# Reading a Nanobody Interface on ComFB, Change by Change

The target is the competence protein ComFB from Bacillota.

Target sequence: MLMNYMEEIVSRYLDKILKDPEYASICKCNFCKDDIKAMALNNLNPFYITTKRGEVYAEYSSYEIQHQAEIIKEVIKAAEFVSLHPNH

Starting nanobody, numbered sequentially along the chain: QVQLQESGGGLVQAGGSLRLSCAASGSILSILQAGWYRQAPGKQRELVAVIFAGSTLYADSVKGRFTISRDNAKNTVYLQMDSLRPEDTAVYYCNALIWSVGIEEYWGQGTQVTVSS

Computed backbone of the complex, before any changes:
């Protein structure tokens, strides 16, 4: 099945960020989470895969700290933006 | 205006330690993400360590030797560098995503670290 694995990566970083007490004020409803993910994904290059997700993800995630840092920046920016401009 | 200033660089023998500091000044609400980059002569700048949301990530070349941390009360990010090697010689730059009026990315001017054999 074709999928954009960046969606999984963004979801994992967002879940991690939202558990941090410093981000307790950010709305965790499904609408706000989806807005955050959409904004982050629209500012990131997709990572399309057709192979076992775990193997591709593990290799990708272990490989480039700078790539991981850029994904995290986009998720943080999106989370803060949606927090200031909620659609609910 | 927000500024980042690195300090703590210098000359050290292999096996030694240094602690770099990156102080953010200006009207700052929070440091959302911070990292340390380095650039050796003739090489591309590379990310060494990043801290965000209670988590840290490290380049493989420095894992177990370098530790990034922050002091939110002082708006300062640190890089503790232990077991230094000559190949760690570089200009080290602080980078941060900072919430002030808006959310902007900032760079420091760099601090030289030289590790002699």
């Amino acid at each position: 099945m074709l999928m954009n694995y960046m969606e999984e990566i963004v979801s994992r970083y967002l879940d991690k960020i939202l558990k941090d007490p410093e981000y307790a004020s950010i709305c965790k409803c499904n609408f706000c989470k989806d807005d955050i993910k959409a904004m982050a994904l629209n500012n990131l290059n997709p990572f399309y895969i057709t192979t076992k997700r775990g193997e591709v993800y593990a290799e990708y995630s272990s490989y480039e700290i700078q790539h991981q840092a850029e994904i995290i920046k986009e998720v943080i920016k999106a989370a803060e933006f949606v927090s200031l401009h909620p659609n609910h | 205006q927000v500024q980042l200033q690195e300090s703590g660089g210098g000359l050290v023998q292999a096996g030694g330690s240094l602690r770099l500091s990156c102080a953010a000044s200006g009207s700052i609400l929070s440091i959302l993400q911070a990292g340390w980059y380095r650039q050796a002569p003739g090489k591309q700048r590379e990310l060494v360590a990043v801290i965000f949301a209670g988590s840290t990530l490290y380049a493989d070349s420095v894992k177990g030797r370098f530790t990034i941390s922050r002091d939110n009360a002082k708006n300062t990010v640190y890089l503790q560098m232990d077991s230094l090697r000559p190949e760690d010689t570089a200009v080290y730059y602080c980078n941060a995503l900072i919430w002030s009026v808006g959310i902007e990315e900032y760079w420091g001017q760099g601090t030289q670290v030289t590790v002699s054999s």

Every structure, contact and outcome below is a computer model's opinion of the interface; none has been measured in a laboratory.

## 1. V50P + L97Q + E105M

The first baseline is the starting nanobody. V50, in CDR2, makes only light contact with the target's A69. In CDR3, L97 lies against target residues K73, I76 and K77, while E105 forms a salt bridge with K73, although the target's acidic E70 is also close by. The variant puts a rigid proline at 50, a polar glutamine at 97 and an uncharged methionine at 105.

This variant is predicted to weaken binding by a large margin, so the baseline stays. The model does not settle on a placement for it, which leaves no new contacts to read. One plausible factor is that M105 has no charge to pair with K73, but the three changes come together and cannot be ranked.

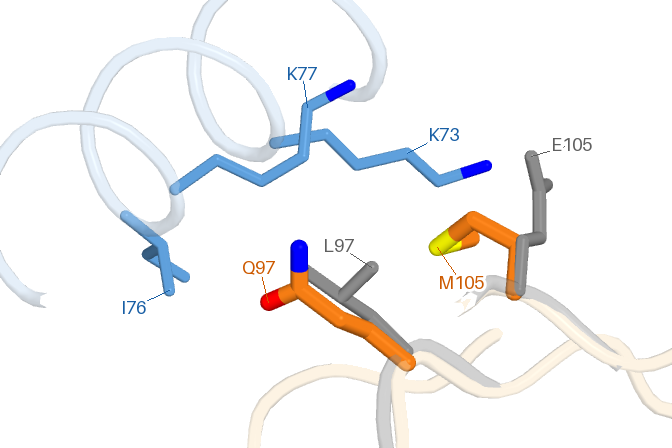
Close-up of L97Q and E105M near target residues K73, I76 and K77, with the variant laid onto the earlier design's pose; old side chains are gray, new ones orange and target residues blue. Dashes in these pictures mark polar contacts in a single prediction; only those that persist from model to model count as bonds in the text.

## 2. F52I + S55R + L97I

F52, in CDR2, is a broad aromatic contact, touching Y13, K16, I17 and I72 of the target. Nearby S55 rests on K16, and L97 in CDR3 covers K73, I76 and K77. The variant replaces the phenylalanine with isoleucine, the serine with arginine and the leucine with its isomer isoleucine.

Computed binding goes down sharply, and the baseline is kept. Again the model offers no dependable placement. A likely contributor is R55, which brings a positive charge to the place where S55 met the positively charged K16. The smaller I52 may matter too; the variant does not separate them.

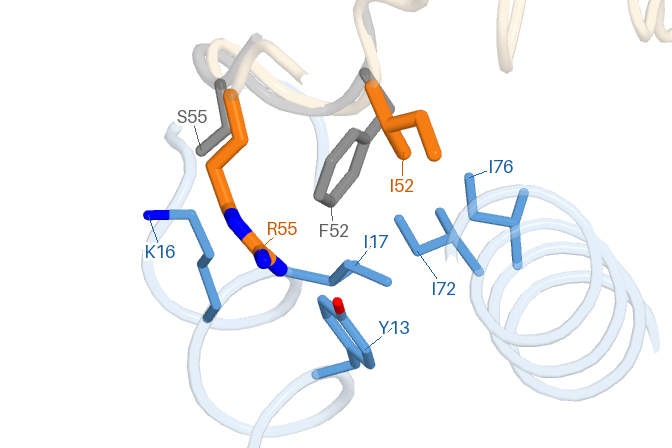
Close-up of F52I and S55R near target residues Y13, K16, I17, I72 and I76, with the variant laid onto the earlier design's pose.

## 3. Q33E + V50L + A53I

In CDR1, the side chain of Q33 hydrogen-bonds to the backbone of the target's A69 and K73 and also packs against I72 and K73. In CDR2, V50 grazes A69, and the small A53 sits against I17 and D20. The changes are an acid at 33, a slightly longer aliphatic side chain at 50 and a much bulkier one at 53.

The model expects a large loss of binding, and the baseline does not move. With no reliable pose, the contacts cannot explain the result. Crowding by I53 is one possibility, since isoleucine is far larger than alanine, but E33 and L50 arrive in the same variant.

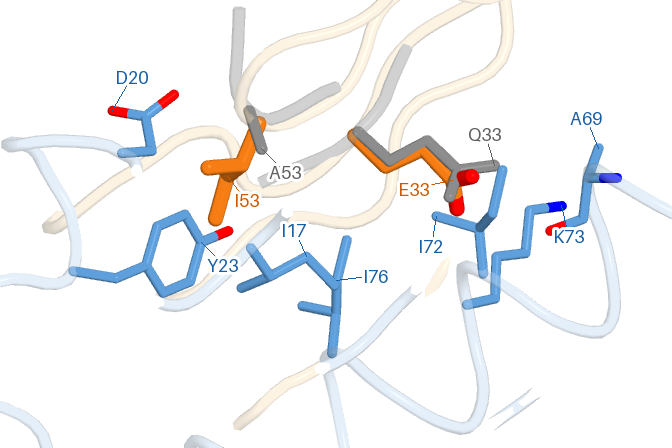
Close-up of A53I and Q33E near target residues I17, D20, Y23, A69, I72, K73 and I76, with the variant laid onto the earlier design's pose.

## 4. V50F + F52I + G54K

All three changes fall in CDR2. V50 touches A69 lightly, F52 spans Y13, K16, I17 and I72, and the backbone of G54 hydrogen-bonds to the target's D20. The variant adds an aromatic ring at 50, removes one at 52 and places a lysine at 54.

Binding is again predicted to weaken greatly, so the baseline remains. No trustworthy arrangement emerges. K54 might look suited to the acidic D20, yet any such attraction does not rescue the variant. The loss of the aromatic ring at 52 is a reasonable suspect, though not an isolated one.

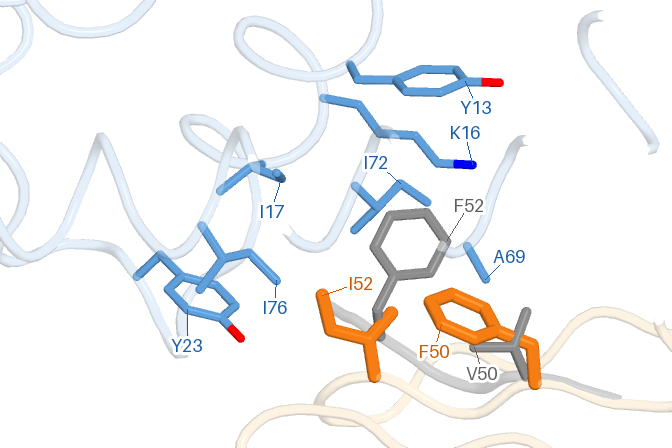
Close-up of F52I and V50F near target residues Y13, K16, I17, Y23, A69, I72 and I76.

## 5. Q33N + Y58S + L97I + E105D

Q33 still bonds through its side chain to the backbone of A69 and K73. Y58, in CDR2, only grazes the target's I65. In CDR3, L97 covers K73, I76 and K77, and E105 pairs with K73. The variant shortens the side chains at 33, 58 and 105, and reshapes the one at 97.

Computed binding goes down plainly, though less drastically than in the variants so far, and the baseline holds. The model is unsure of the pose. Asparagine keeps glutamine's chemical group on a shorter chain, so N33 may reach the target less well; with four changes at once, that remains a guess.

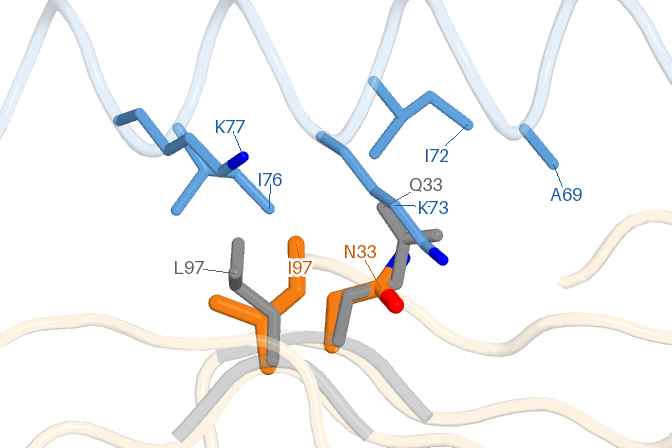
Close-up of Q33N and L97I near target residues A69, I72, K73, I76 and K77.

## 6. L32R + F52I + S55D

L32, in CDR1, packs against the target's I76 and E80. F52 covers Y13, K16, I17 and I72, and S55 touches K16. The variant introduces a positive charge at 32, a smaller aliphatic side chain at 52 and a negative charge at 55.

This variant is predicted to weaken binding, and the baseline stays in place. Here the contacts are visible. R32 gains a salt bridge with E80 and hydrogen bonds around E22 and Y23, while D55 pairs with K16. Against that, I52 keeps only I72, and Q33 loses its bonds to the backbone of A69 and K73. The new charge pairs seem not to repay the lost packing and hydrogen bonds.

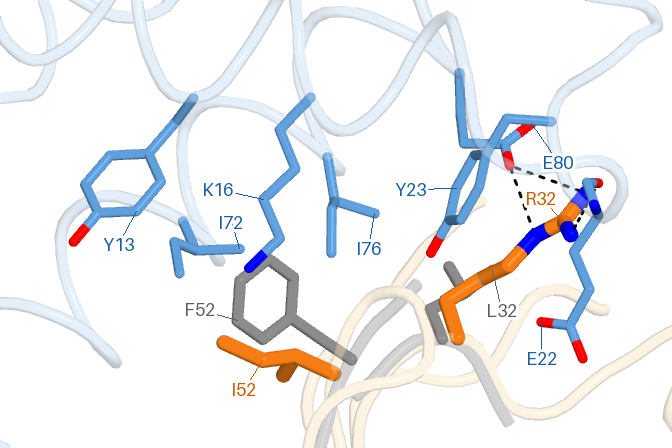
Close-up of L32R and F52I near target residues Y13, K16, E22, Y23, I72, I76 and E80.

## 7. V50L + L97S

V50 still only brushes A69, whereas L97 lies across K73, I76 and K77. The variant lengthens the aliphatic side chain at 50 and replaces the leucine at 97 with a small, polar serine.

The model predicts stronger binding, and this variant becomes the baseline. L50 now packs properly against A69, while S97 has no steady contact with the target. Elsewhere, the backbone of L32 bonds to Y23 and S30 reaches E22, but Q33 gives up its hydrogen bonds. Better-filled space beside A69 may help; why losing the leucine at 97 is tolerated is not clear from the contacts.

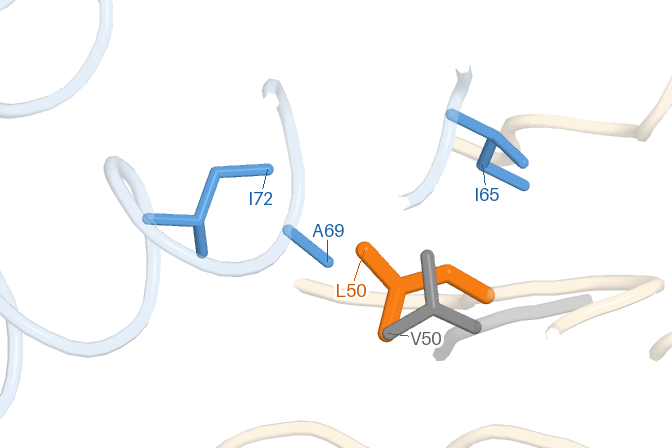
Close-up of V50L near target residues I65, A69 and I72.

## 8. L32A + L50A + F52G + I103V

In the new baseline, L32 packs against Y23 and I76 and bonds to Y23 through its backbone. L50 packs on A69, and F52 covers Y13, K16 and I72. I103, in CDR3, touches I76 and E80 and makes a backbone hydrogen bond to E80. Every change trims the side chain, most severely the glycine at 52.

Computed binding falls a long way, so the baseline is unchanged. The model finds no convincing pose. The simplest inference is a broad loss of nonpolar surface, as glycine has no side chain with which to replace a phenyl ring, but the blame cannot be divided among the four positions.

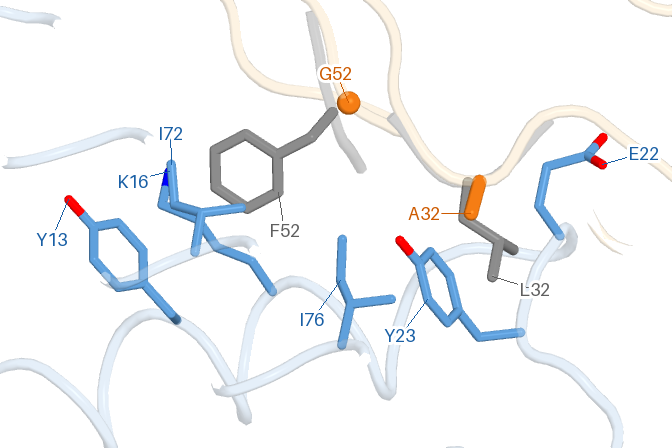
Close-up of L32A and F52G near target residues Y13, K16, E22, Y23, I72 and I76, with the variant laid onto the earlier design's pose.

## 9. L32Q + I103F

L32 contacts Y23 and I76 and bonds to Y23 through its backbone. I103 packs on I76 and E80, with its own backbone bond to E80. The variant makes position 32 polar and position 103 aromatic.

Binding is predicted to weaken, and the baseline is retained. Q32 keeps the backbone bond, adds a side-chain hydrogen bond to Y23 and touches E80, but it no longer packs on I76. F103 also leaves I76, sitting instead on K77 and E80. Less nonpolar contact with I76 is a likely reason, and both changes share in it.

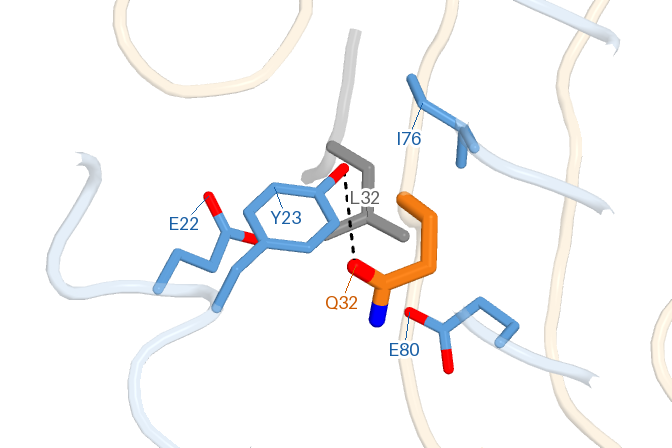
Close-up of L32Q near target residues E22, Y23, I76 and E80.

## 10. Q33M + Y58F + I103L + E104Y

Q33 now packs on K73 and I76 without its former hydrogen bonds. Y58 grazes I65, I103 holds I76 and E80, and E104 in CDR3 has no steady target contact. The variant brings in methionine at 33, phenylalanine at 58, leucine at 103 and tyrosine at 104.

Computed binding goes up, and all four changes are carried into the new baseline. M33 packs on I72, K73 and I76. L103 touches I76, K77 and E80, though the backbone bond to E80 is gone. F58 still only grazes I65, and Y104 remains without steady contact. Nonpolar M33 probably suits the isoleucines better than glutamine did, but the gain belongs to the group.

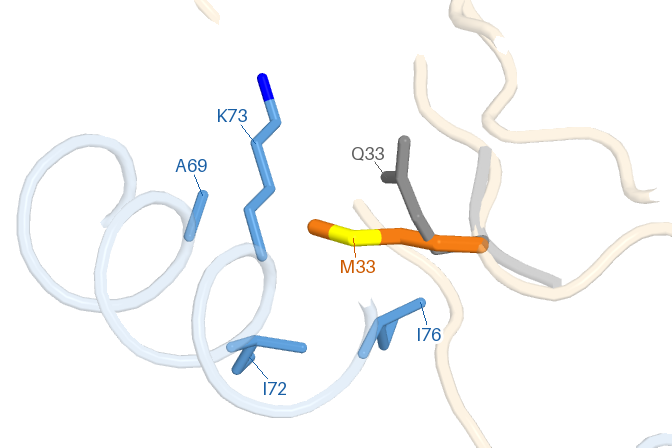
Close-up of Q33M near target residues A69, I72, K73 and I76.

## 11. S30H + A59R

S30, in CDR1, hydrogen-bonds through its side chain to the backbone of the target's E22. A59, in CDR2, grazes I65. The variant places a larger histidine at 30 and a long, positively charged arginine at 59.

This variant is predicted to weaken binding, leaving the baseline as it was. H30 bonds to E22 and packs against it, and R59 lightly meets E64 and I65. Meanwhile, the binder's Y37 loses its hydrogen bond to Q66, and its R70 loses a salt bridge with E22. These losses accompany the drop, but the contacts do not show which change is responsible.

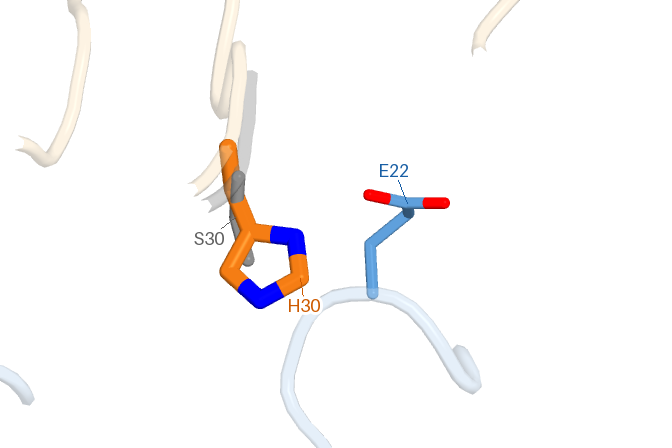
Close-up of S30H near target residue E22.

## 12. L32F + A53G

L32 packs on E22, Y23 and I76, with its backbone bonded to Y23. A53 rests against K16 and D20. The variant enlarges position 32 to an aromatic ring and strips position 53 down to glycine.

The prediction is a plain loss of binding, and the baseline survives. F32 keeps the backbone bond and packs on Y23, I76 and E80, so its own contacts look healthy. G53 forms a backbone bond to Y23 but no longer packs on K16 and D20, and M33 drops its contact with I72. The missing side chain at 53 is a plausible cost, though F32 is not cleared.

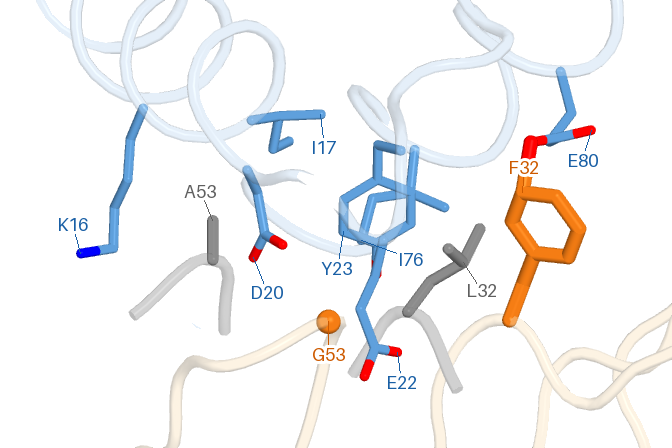
Close-up of L32F and A53G near target residues K16, I17, D20, E22, Y23, I76 and E80.

## 13. L32S + L50P + F52S + A59V

L32 meets E22, Y23 and I76; L50 packs on A69; F52 reaches Y13, I17, I72 and I76; and A59 grazes I65. The variant puts small polar serines at 32 and 52, a proline at 50 and a valine at 59.

A large drop in binding is predicted, and the baseline stays. The model cannot place this variant with confidence. Serine offers little nonpolar surface where leucine and phenylalanine had packed, which may explain much of the loss. Proline's rigidity at 50 could add to it.

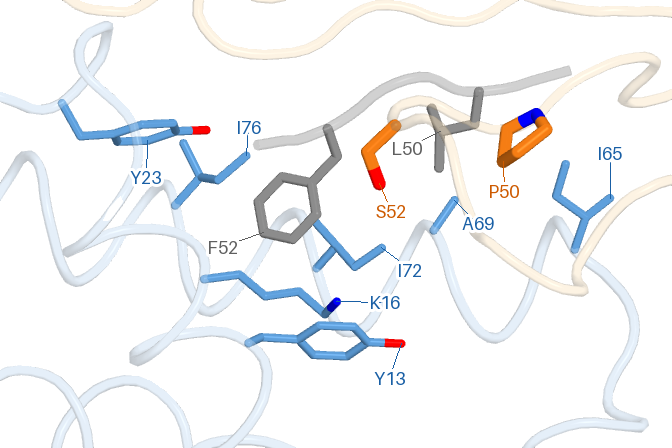
Close-up of F52S and L50P near target residues Y13, K16, Y23, I65, A69, I72 and I76, with the variant laid onto the earlier design's pose.

## 14. L50P + G54Y + L57V + L103G

L50 packs on A69, and G54 lightly touches D20. L57, also in CDR2, covers I65 and Q68, while L103 in CDR3 spans I76, K77 and E80. The changes bring proline to 50, a bulky aromatic to 54, a shorter aliphatic to 57 and glycine to 103.

Computed binding goes down heavily, and the baseline is not replaced. No firm pose is available. G103 has no side chain to cover I76, a likely weakness, but the other three changes are equally entangled in the result.

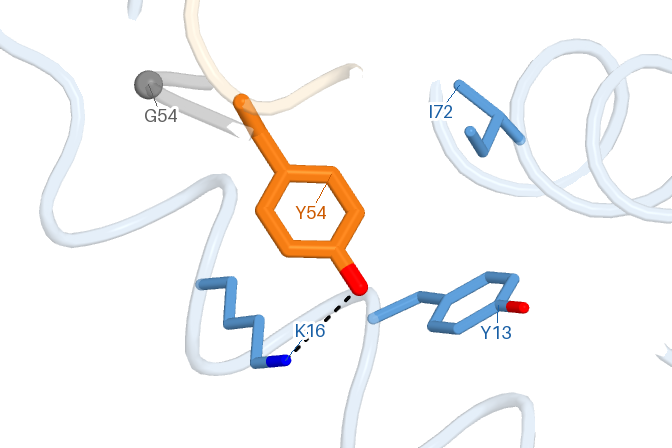
Close-up of G54Y near target residues Y13, K16 and I72.

## 15. L32K + L50V + S97L

L32 packs on E22, Y23 and I76 and bonds to Y23 through its backbone. L50 sits on A69, and S97 has no steady contact. The variant sets a lysine at 32 and returns positions 50 and 97 to the starting valine and leucine.

Binding is predicted to strengthen, so this variant is the new baseline. K32 keeps its contacts with Y23 and I76, forms a salt bridge with E80 and bonds to the backbone of E22. V50 packs on I65, and L97 on I76. Lysine's positive charge suits the acidic E80, a likely part of the gain, but the restored residues may contribute as well.

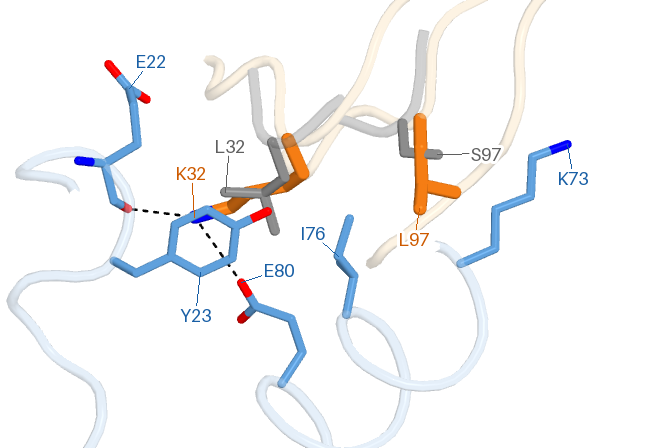
Close-up of L32K and S97L near target residues E22, Y23, K73, I76 and E80.

## 16. F58Y + W99L + E105D

F58 grazes I65, W99 in CDR3 packs on the target's L84, and E105 holds its salt bridge with K73. The variant restores tyrosine at 58, swaps the tryptophan for a smaller leucine and shortens the acid at 105.

Predicted binding is essentially unchanged, and the existing baseline is kept. D105 still pairs with K73, and Y58 still grazes I65. L99 leaves L84 and only lightly meets E80. Preserving the negative charge at 105 may help to hold the result level, although small opposing effects could also be cancelling.

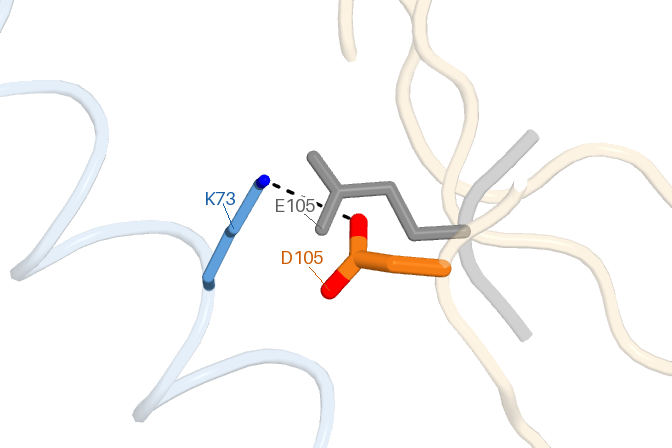
Close-up of E105D near target residue K73.

## 17. F52H + G54D + L103F

F52 packs on Y13, K16 and I72. G54 is lightly in touch with D20, and L103 covers I76, K77 and E80. The variant exchanges one aromatic for a more polar one at 52, adds an acid at 54 and puts a phenylalanine at 103.

The model expects binding to weaken severely, and the baseline stands. H52 meets I72 and I76 but loses Y13 and K16. F103 touches the same three residues as L103 did. D54 lies near D20, and two negative charges repel, so this is a likely contributor alongside the lost contacts at 52.

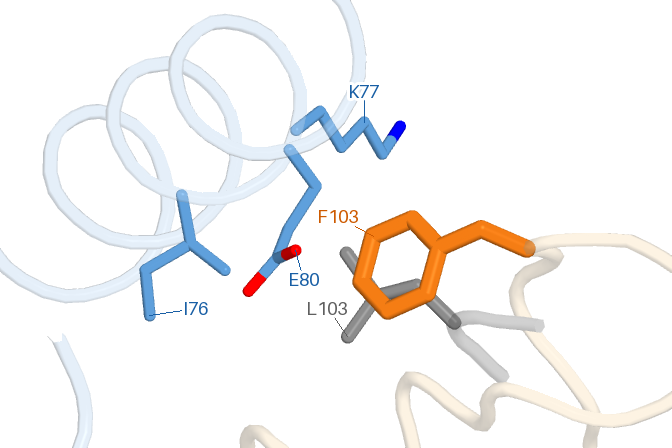
Close-up of L103F near target residues I76, K77 and E80.

## 18. S30I + K32N + V50T + L57D

S30 hydrogen-bonds to E22. K32 pairs with E80, bonds around E22 and Y23, and packs on Y23 and I76. V50 lies on I65, and L57 on I65 and Q68. The variant makes position 30 nonpolar, removes the charge at 32, and introduces polar threonine at 50 and acidic aspartate at 57.

Computed binding falls far, so the baseline is carried through unchanged. I30 has no steady contact. N32 bonds to Y23 and touches I76 but has no salt bridge with E80. T50 and D57 both bond to Q68, yet neither packs on I65. Trading nonpolar contact for polar groups beside I65 probably hurts, as may the lost charge at 32.

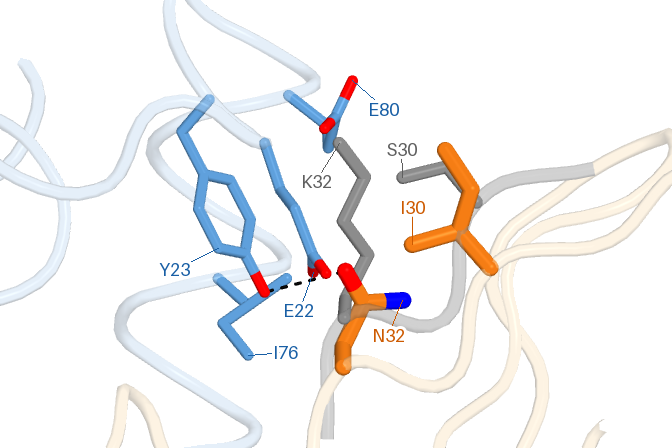
Close-up of K32N and S30I near target residues E22, Y23, I76 and E80.

## The final design

The best design by prediction is the L32K + L50V + S97L variant. Relative to the starting nanobody it carries L32K, Q33M, Y58F, I103L and E104Y; V50 and L97 are back to their original identities. Its predicted binding is far stronger than the start's, and the model is moderately confident in the interface.

Final sequence: QVQLQESGGGLVQAGGSLRLSCAASGSILSIKMAGWYRQAPGKQRELVAVIFAGSTLFADSVKGRFTISRDNAKNTVYLQMDSLRPEDTAVYYCNALIWSVGLYEYWGQGTQVTVSS

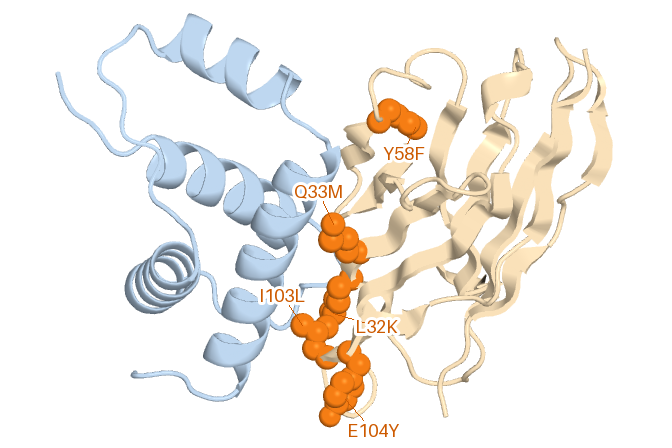
The whole final complex, with the target in pale blue, the binder in pale orange and the side chains that differ from the start shown as orange spheres.

## What this target wants from a binder

The predictions favor a nonpolar core with charges placed at its edge. At the core are the target's I65, A69, I72 and I76. Binder position 52 favors phenylalanine: isoleucine, glycine, serine and histidine all appear in weakened variants, though never alone. Position 33 does best as methionine, in a group of changes, while glutamate and asparagine sit in weakened ones. Position 103 favors leucine; valine, phenylalanine and glycine all accompany losses. Leucine at 57 covers I65 and Q68, and neither valine nor aspartate appears in an improved variant.

Position 50 favors a modest aliphatic side chain. Valine and leucine each occur in improved variants, whereas proline, phenylalanine, alanine and threonine do not. Position 97 is less settled, since leucine and serine both occur in improved variants.

At the edge, charge should match the target. Lysine at 32 can meet E80 while still packing on I76, but arginine also reaches E80 in a weakened variant, so a salt bridge alone is not enough. An acid at 105 suits K73: glutamate and aspartate both make that pair, while methionine cannot.

The things to avoid are polar replacements in the core, proline at 50 and an acid at 54 beside D20. Positions 53 and 54 are best left as alanine and glycine on present evidence, since every change tried there accompanies a loss. Most of these lessons come from combined changes, so single changes would be the cleanest way to test them.